# Minibinder variants against a Bacillota HTH domain protein

The target was the TFIIEalpha/SarR/Rpc3 HTH domain-containing protein from Bacillota.

Target sequence: MLQITLPEYFVQVNNRLPEEAGRVLNALTEHGGMNKEELSLTSKVKRAVLDHVIMQLYALGLINVNTEGKSKICSLTGLGMDFLTIEANNDIEGLG

Starting minibinder: DHVSPLKIINFALKNLEEVEQNPEDLFLDKDEIKAMSEKEIEEHLQINIEQAAKIVYEFVDVLIEKMNQ

All structures and binding effects described here were inferred by computation, not observed in experiments.

## 1. V3→I

Binder V3, in the N-terminal loop, made a backbone-to-backbone hydrogen bond with target I4 and rested against target L6. The predicted affinity of V3→I showed no real departure from the starting design, which remained the incumbent, or best design so far. Isoleucine kept both interactions, and its extra carbon apparently added little.

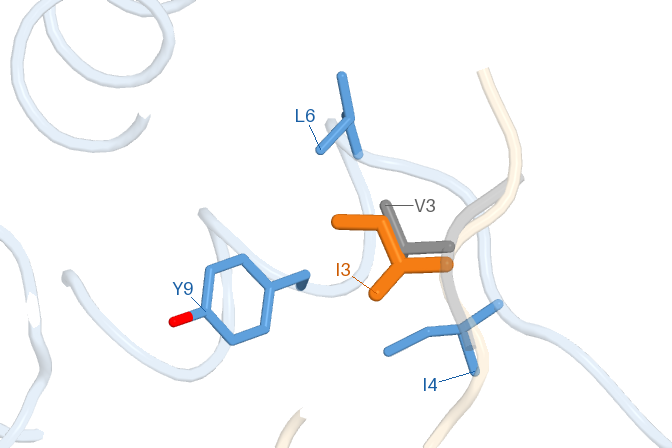
V3→I near target I4, L6 and Y9, with the old side chain gray, the new one orange and target residues blue. Dashes in these pictures mark polar contacts in a single prediction; the text goes by what most predictions agree on, which may be fewer bonds.

## 2. E18→D

In helix 1, binder E18 formed a hydrogen bond with target Y58. Shortening it through E18→D pushed predicted binding essentially nowhere, and the incumbent stayed. Aspartate kept the negative charge but only grazed Y58, which suggested that the hydrogen bond was worth little.

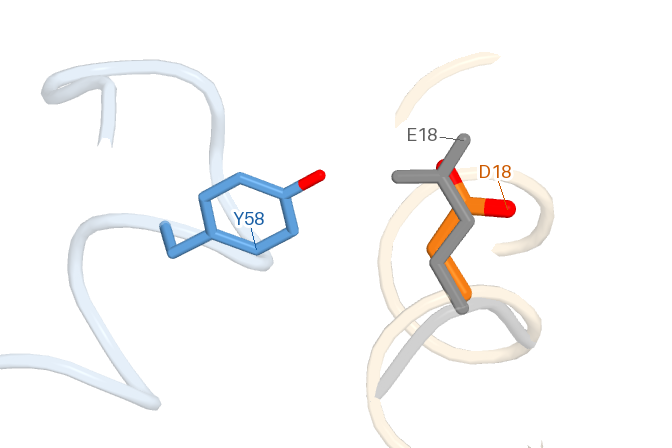
E18→D beside target Y58.

## 3. L26→F

Binder L26, in helix 2, lay against target Y58. When L26→F was evaluated for its effect on binding, the computed call was unfavorable, and leucine was retained. The candidate could not be placed reliably on the target, so no contacts were available to explain the decline. The rigid aromatic ring may have been difficult to accommodate.

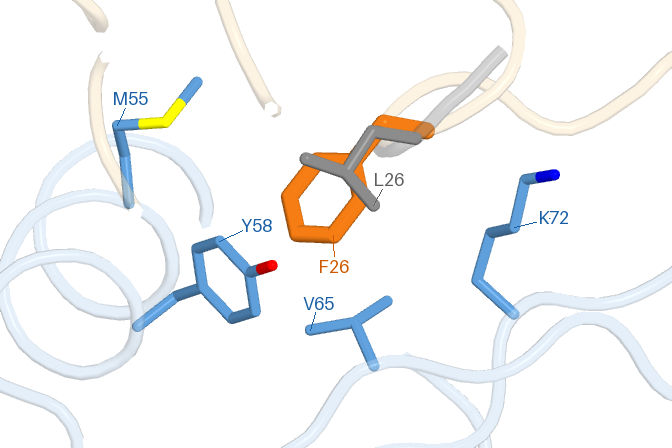
L26→F with target M55, Y58, V65 and K72.

## 4. H2→N

Binder H2, in the N-terminal loop, touched target Q3 and T5. According to the prediction, H2→N probably left recognition of the target intact, and the incumbent was unchanged. Asparagine still met Q3 but lost T5, so that contact seemed dispensable.

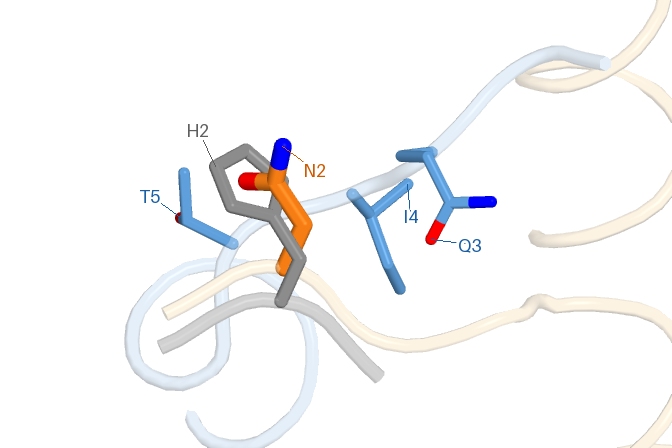
H2→N alongside target Q3, I4 and T5.

## 5. K30→Q

In helix 3, binder K30 leaned on target K70, and their backbones shared a hydrogen bond. With K30→Q in place, the binder was predicted to roughly match the incumbent and did not replace it. Glutamine preserved both interactions, suggesting that neither needed lysine's charge. Elsewhere, binder I55 and V56 lost their respective contacts with target L60 and A59, at no evident cost.

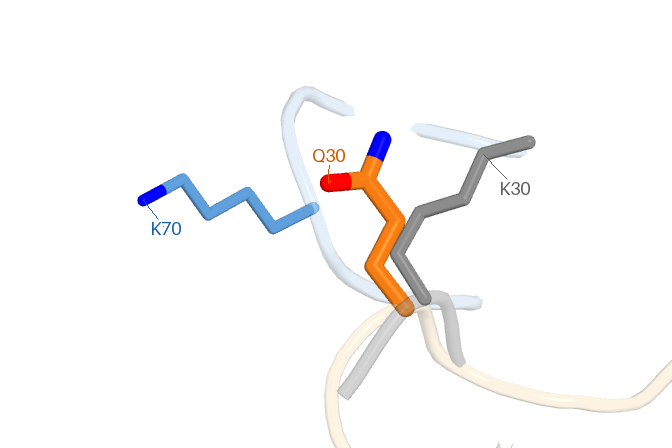
K30→Q next to target K70.

## 6. L26→Y

This candidate put tyrosine in place of binder L26, the helix 2 residue lying against target Y58. It was expected to bind less strongly than the incumbent and was set aside. Tyrosine still contacted Y58. Binder I49 gained target M55 and binder I55 gained target R16, while binder V56 lost target A59. These shifts did not clearly explain the decline, but together with the phenylalanine result it suggested that aromatic rings suited this site poorly.

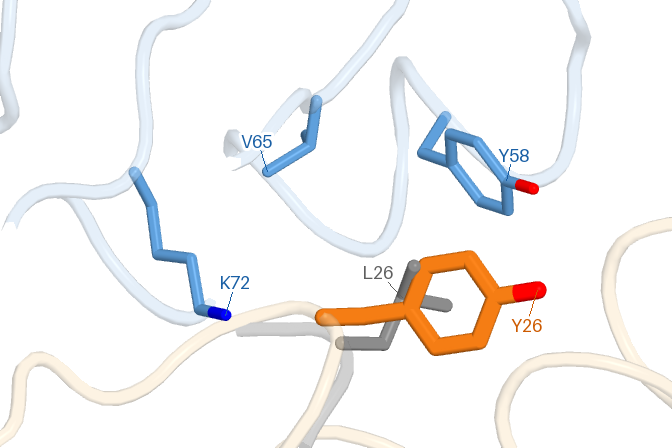
L26→Y with target Y58, V65 and K72.

## 7. E18→I

E18→I replaced the helix 1 glutamate, hydrogen-bonded to target Y58, with a branched hydrocarbon. Computed affinity stayed about level with the incumbent, so glutamate remained. Isoleucine made a nonpolar contact with Y58 instead of the hydrogen bond. Since aspartate had also been tolerated, this position seemed to depend little on charge or hydrogen bonding.

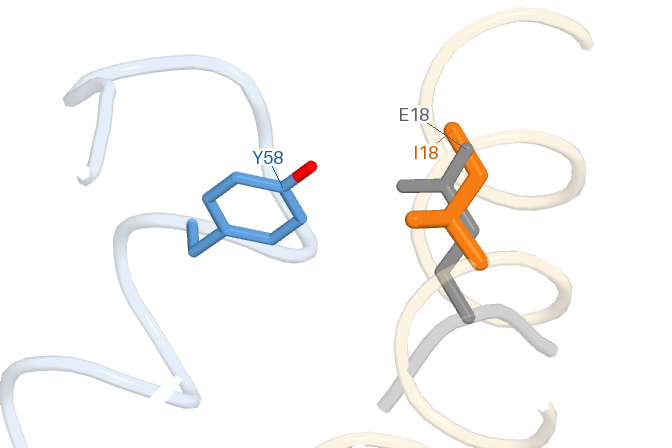
E18→I beside target Y58.

## 8. N48→F

Binder N48, in helix 4, sat against target D51, H52 and M55, and hydrogen-bonded to both the backbone and side chain of H52. N48→F pushed predicted binding downward and was not kept. Phenylalanine touched the same three residues without the hydrogen bonds, and binder H44 lost its packing against target D51. Either the missing bonds or the ring's bulk could have been responsible, and this candidate alone could not separate them.

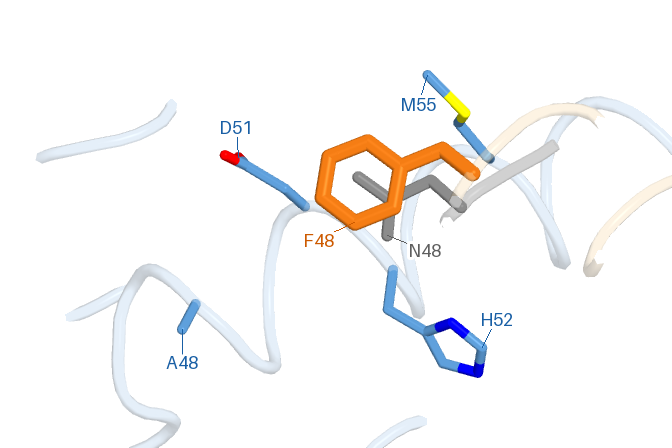
N48→F among target A48, D51, H52 and M55.

## 9. N48→L

N48→L placed a nonpolar side chain of similar size where the helix 4 asparagine met target D51, H52 and M55. Its modelled effect on binding was judged neutral, and the incumbent stood. Leucine kept those neighbors and also gave up the hydrogen bonds to H52. Binder V19 gained target M55, while binder D1 lost its backbone bond to target L6. Because leucine managed without the H52 bonds, size or shape became the likelier explanation for phenylalanine's penalty.

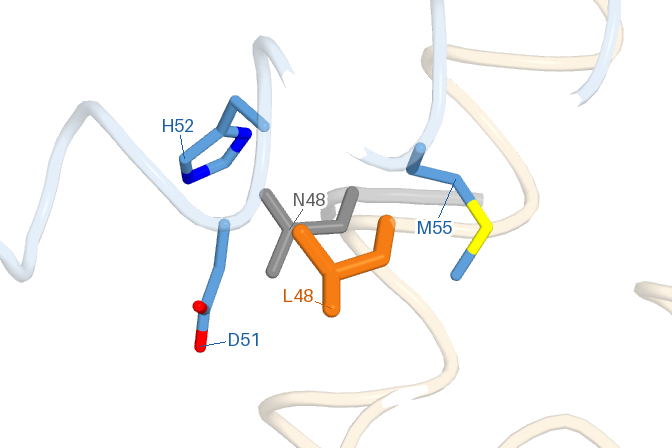
N48→L among target D51, H52 and M55.

## 10. E58→D

Binder E58, in helix 4, only brushed target R16. As modelled, E58→D probably left target recognition as it was, and the mutation was not carried forward. Aspartate was likewise at the edge of contact with R16. Opposite charges attract, but neither acid seemed engaged closely enough for its length to matter.

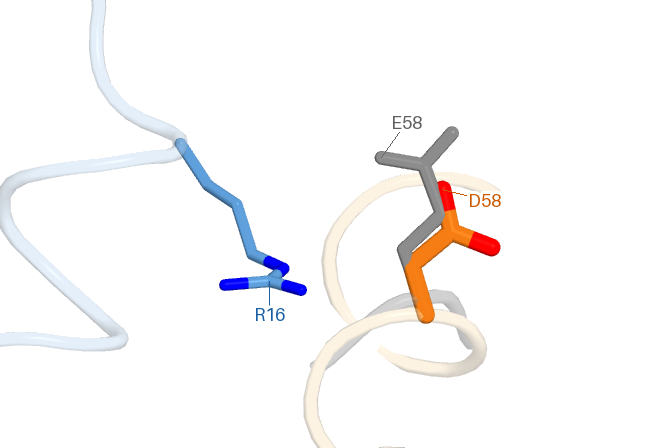
E58→D near target R16.

## 11. F59→M

In helix 4, binder F59 pressed against a hydrophobic patch formed by target Y9, V13 and L60. With F59→M in place, the binder was predicted to outbind the incumbent by a wide margin, and this candidate became the new incumbent.

Methionine kept target Y9 and V13 and exchanged L60 for Q12. Binder P5, I8 and I55 gained contacts with target Y9, L79 and R16, respectively. Meanwhile, binder D1 lost its backbone bond to target L6, and binder H2 left target Q3 and T5. A flexible, unbranched side chain may have fitted the patch better than a rigid ring, letting the surrounding helices settle.

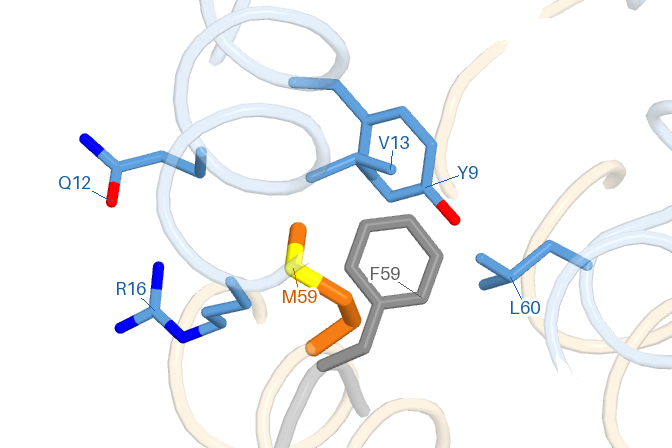
F59→M with target Y9, Q12, V13, R16 and L60.

## 12. L26→I

In the incumbent carrying M59, binder L26 of helix 2 only skimmed target Y58, V65 and K72. The L26→I variant was expected to bind about as strongly, so leucine stayed. Isoleucine made firmer contact with Y58. Binder N48 gained a hydrogen bond to target H52, while binder Q51 lost contact with that histidine. Although the background had changed, the result fitted a preference for aliphatic over aromatic side chains at position 26.

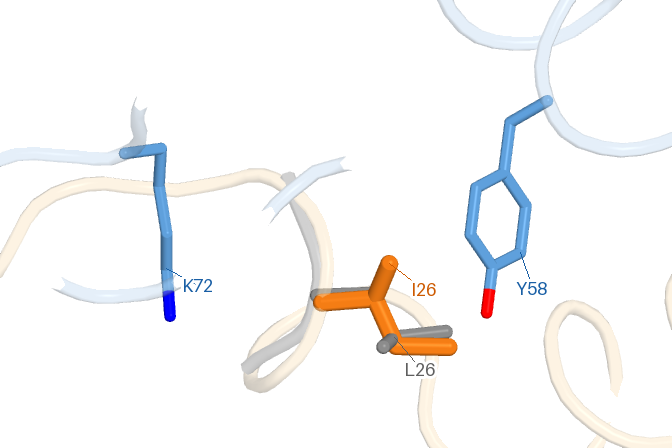
L26→I with target Y58 and K72.

## 13. F27→L

Binder F27, in helix 2, nestled against target I54, M55, Y58 and V65, with its backbone hydrogen-bonded to target K36. The predicted affinity of F27→L was an improvement over the incumbent, and the mutation was carried forward with F59→M.

Leucine retained target K36, I54 and M55, added D51, and gave up Y58 and V65. Neighboring binder L26 now lay against target M55, Y58 and V65. Removing the ring plausibly allowed the two leucines to share this largely hydrophobic surface more effectively.

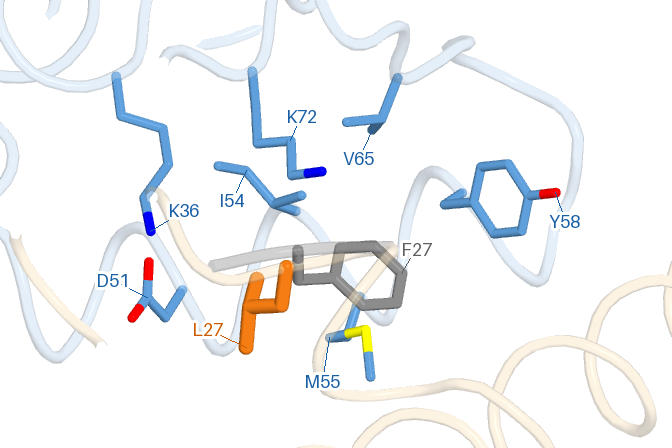
F27→L with target K36, D51, I54, M55, Y58 and V65.

## 14. A12→L

Binder A12, in helix 1, scarcely reached target A59 and L60. A12→L pushed predicted binding upward and joined F27→L and F59→M in the incumbent. Leucine rested against target L60, probably filling hydrophobic space that a methyl group had left open. Elsewhere, binder H2 regained target Q3 and T5, binder V3 recovered its backbone bond to target I4, and binder N15 lost contact with target Y58.

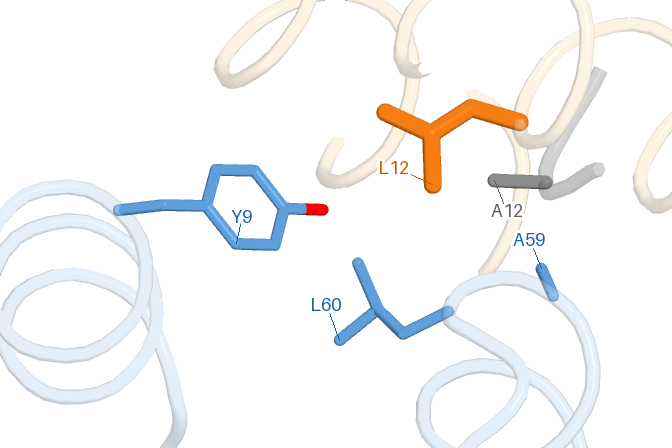
A12→L near target Y9, A59 and L60.

## 15. A52→I

Binder A52, in helix 4, sat against target M55. When A52→I was assessed for binding, the computed verdict was strongly unfavorable, and alanine was retained.

Isoleucine touched target M55 and Q56. Binder Q51 gained a hydrogen bond to target H52, and target R16 gained a salt bridge with binder E58 and a contact with binder M59. However, binder N48, V56 and L63 lost target D51, A59 and I4, respectively. Unlike binder A12, this alanine had already been in close contact, so a larger, β-branched residue may have levered helix 4 out of position. New contacts did not guarantee a better prediction.

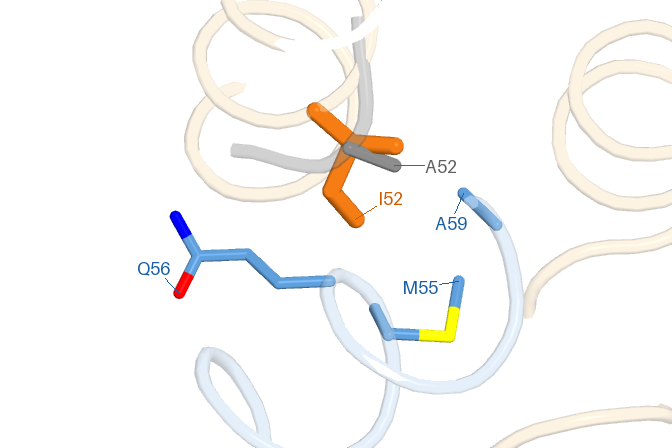
A52→I near target M55, Q56 and A59.

## 16. V3→L

In the incumbent's N-terminal loop, V3 touched target L6 and shared a backbone hydrogen bond with target I4. By the prediction, V3→L probably left recognition of the target unchanged, and valine stayed. Leucine preserved both interactions, as isoleucine had, suggesting that the exact aliphatic shape mattered little here.

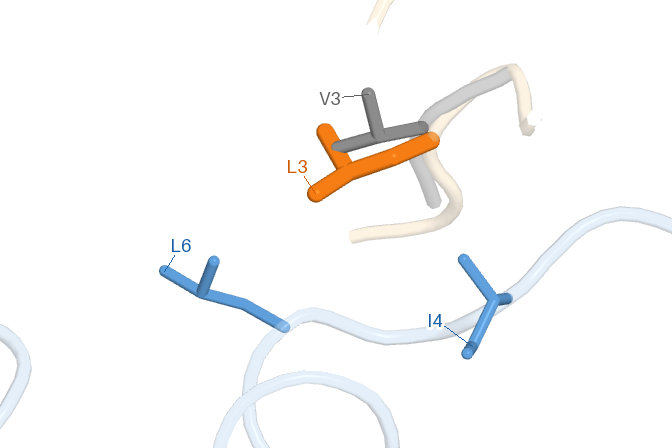
V3→L beside target I4 and L6.

## What the predictions favored

The best design combined A12→L, F27→L and F59→M. It was predicted to bind far better than the start, with a confidently modelled interface.

Final sequence: DHVSPLKIINFLLKNLEEVEQNPEDLLLDKDEIKAMSEKEIEEHLQINIEQAAKIVYEMVDVLIEKMNQ

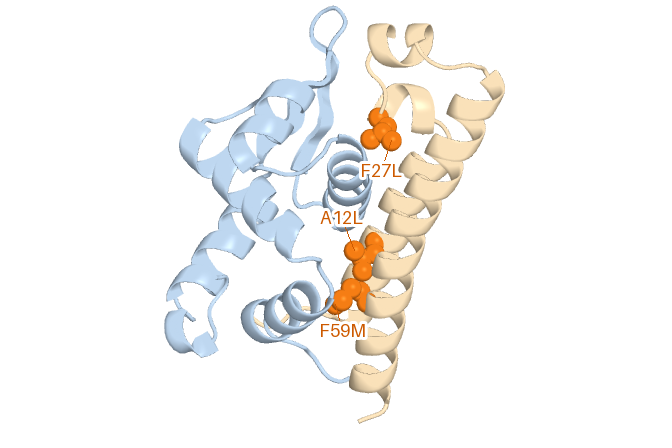
The whole final complex, with the target pale blue, the binder pale orange and the side chains changed by A12→L, F27→L and F59→M as orange spheres.

Above all, the predictions favored well-fitted, nonaromatic hydrophobic side chains at a few binder positions. Methionine at 59, against target Y9, Q12 and V13, gave the largest gain. Leucine at 12 reached target L60, while leucines at 26 and 27 together covered target I54, M55, Y58 and V65. Position 52, facing target M55, favored a small alanine.

Polar contacts accompanied this core, including salt bridges from binder E32 to target K36 and R47 and a hydrogen bond from binder H44 to target D51, but their importance was untested. Binder positions 2, 3, 18, 30 and 58 tolerated the mutations tried, and position 48 accepted asparagine or leucine. The choices to avoid were aromatic rings at 26, phenylalanine at 27, 48 or 59, and especially the added bulk of isoleucine at 52.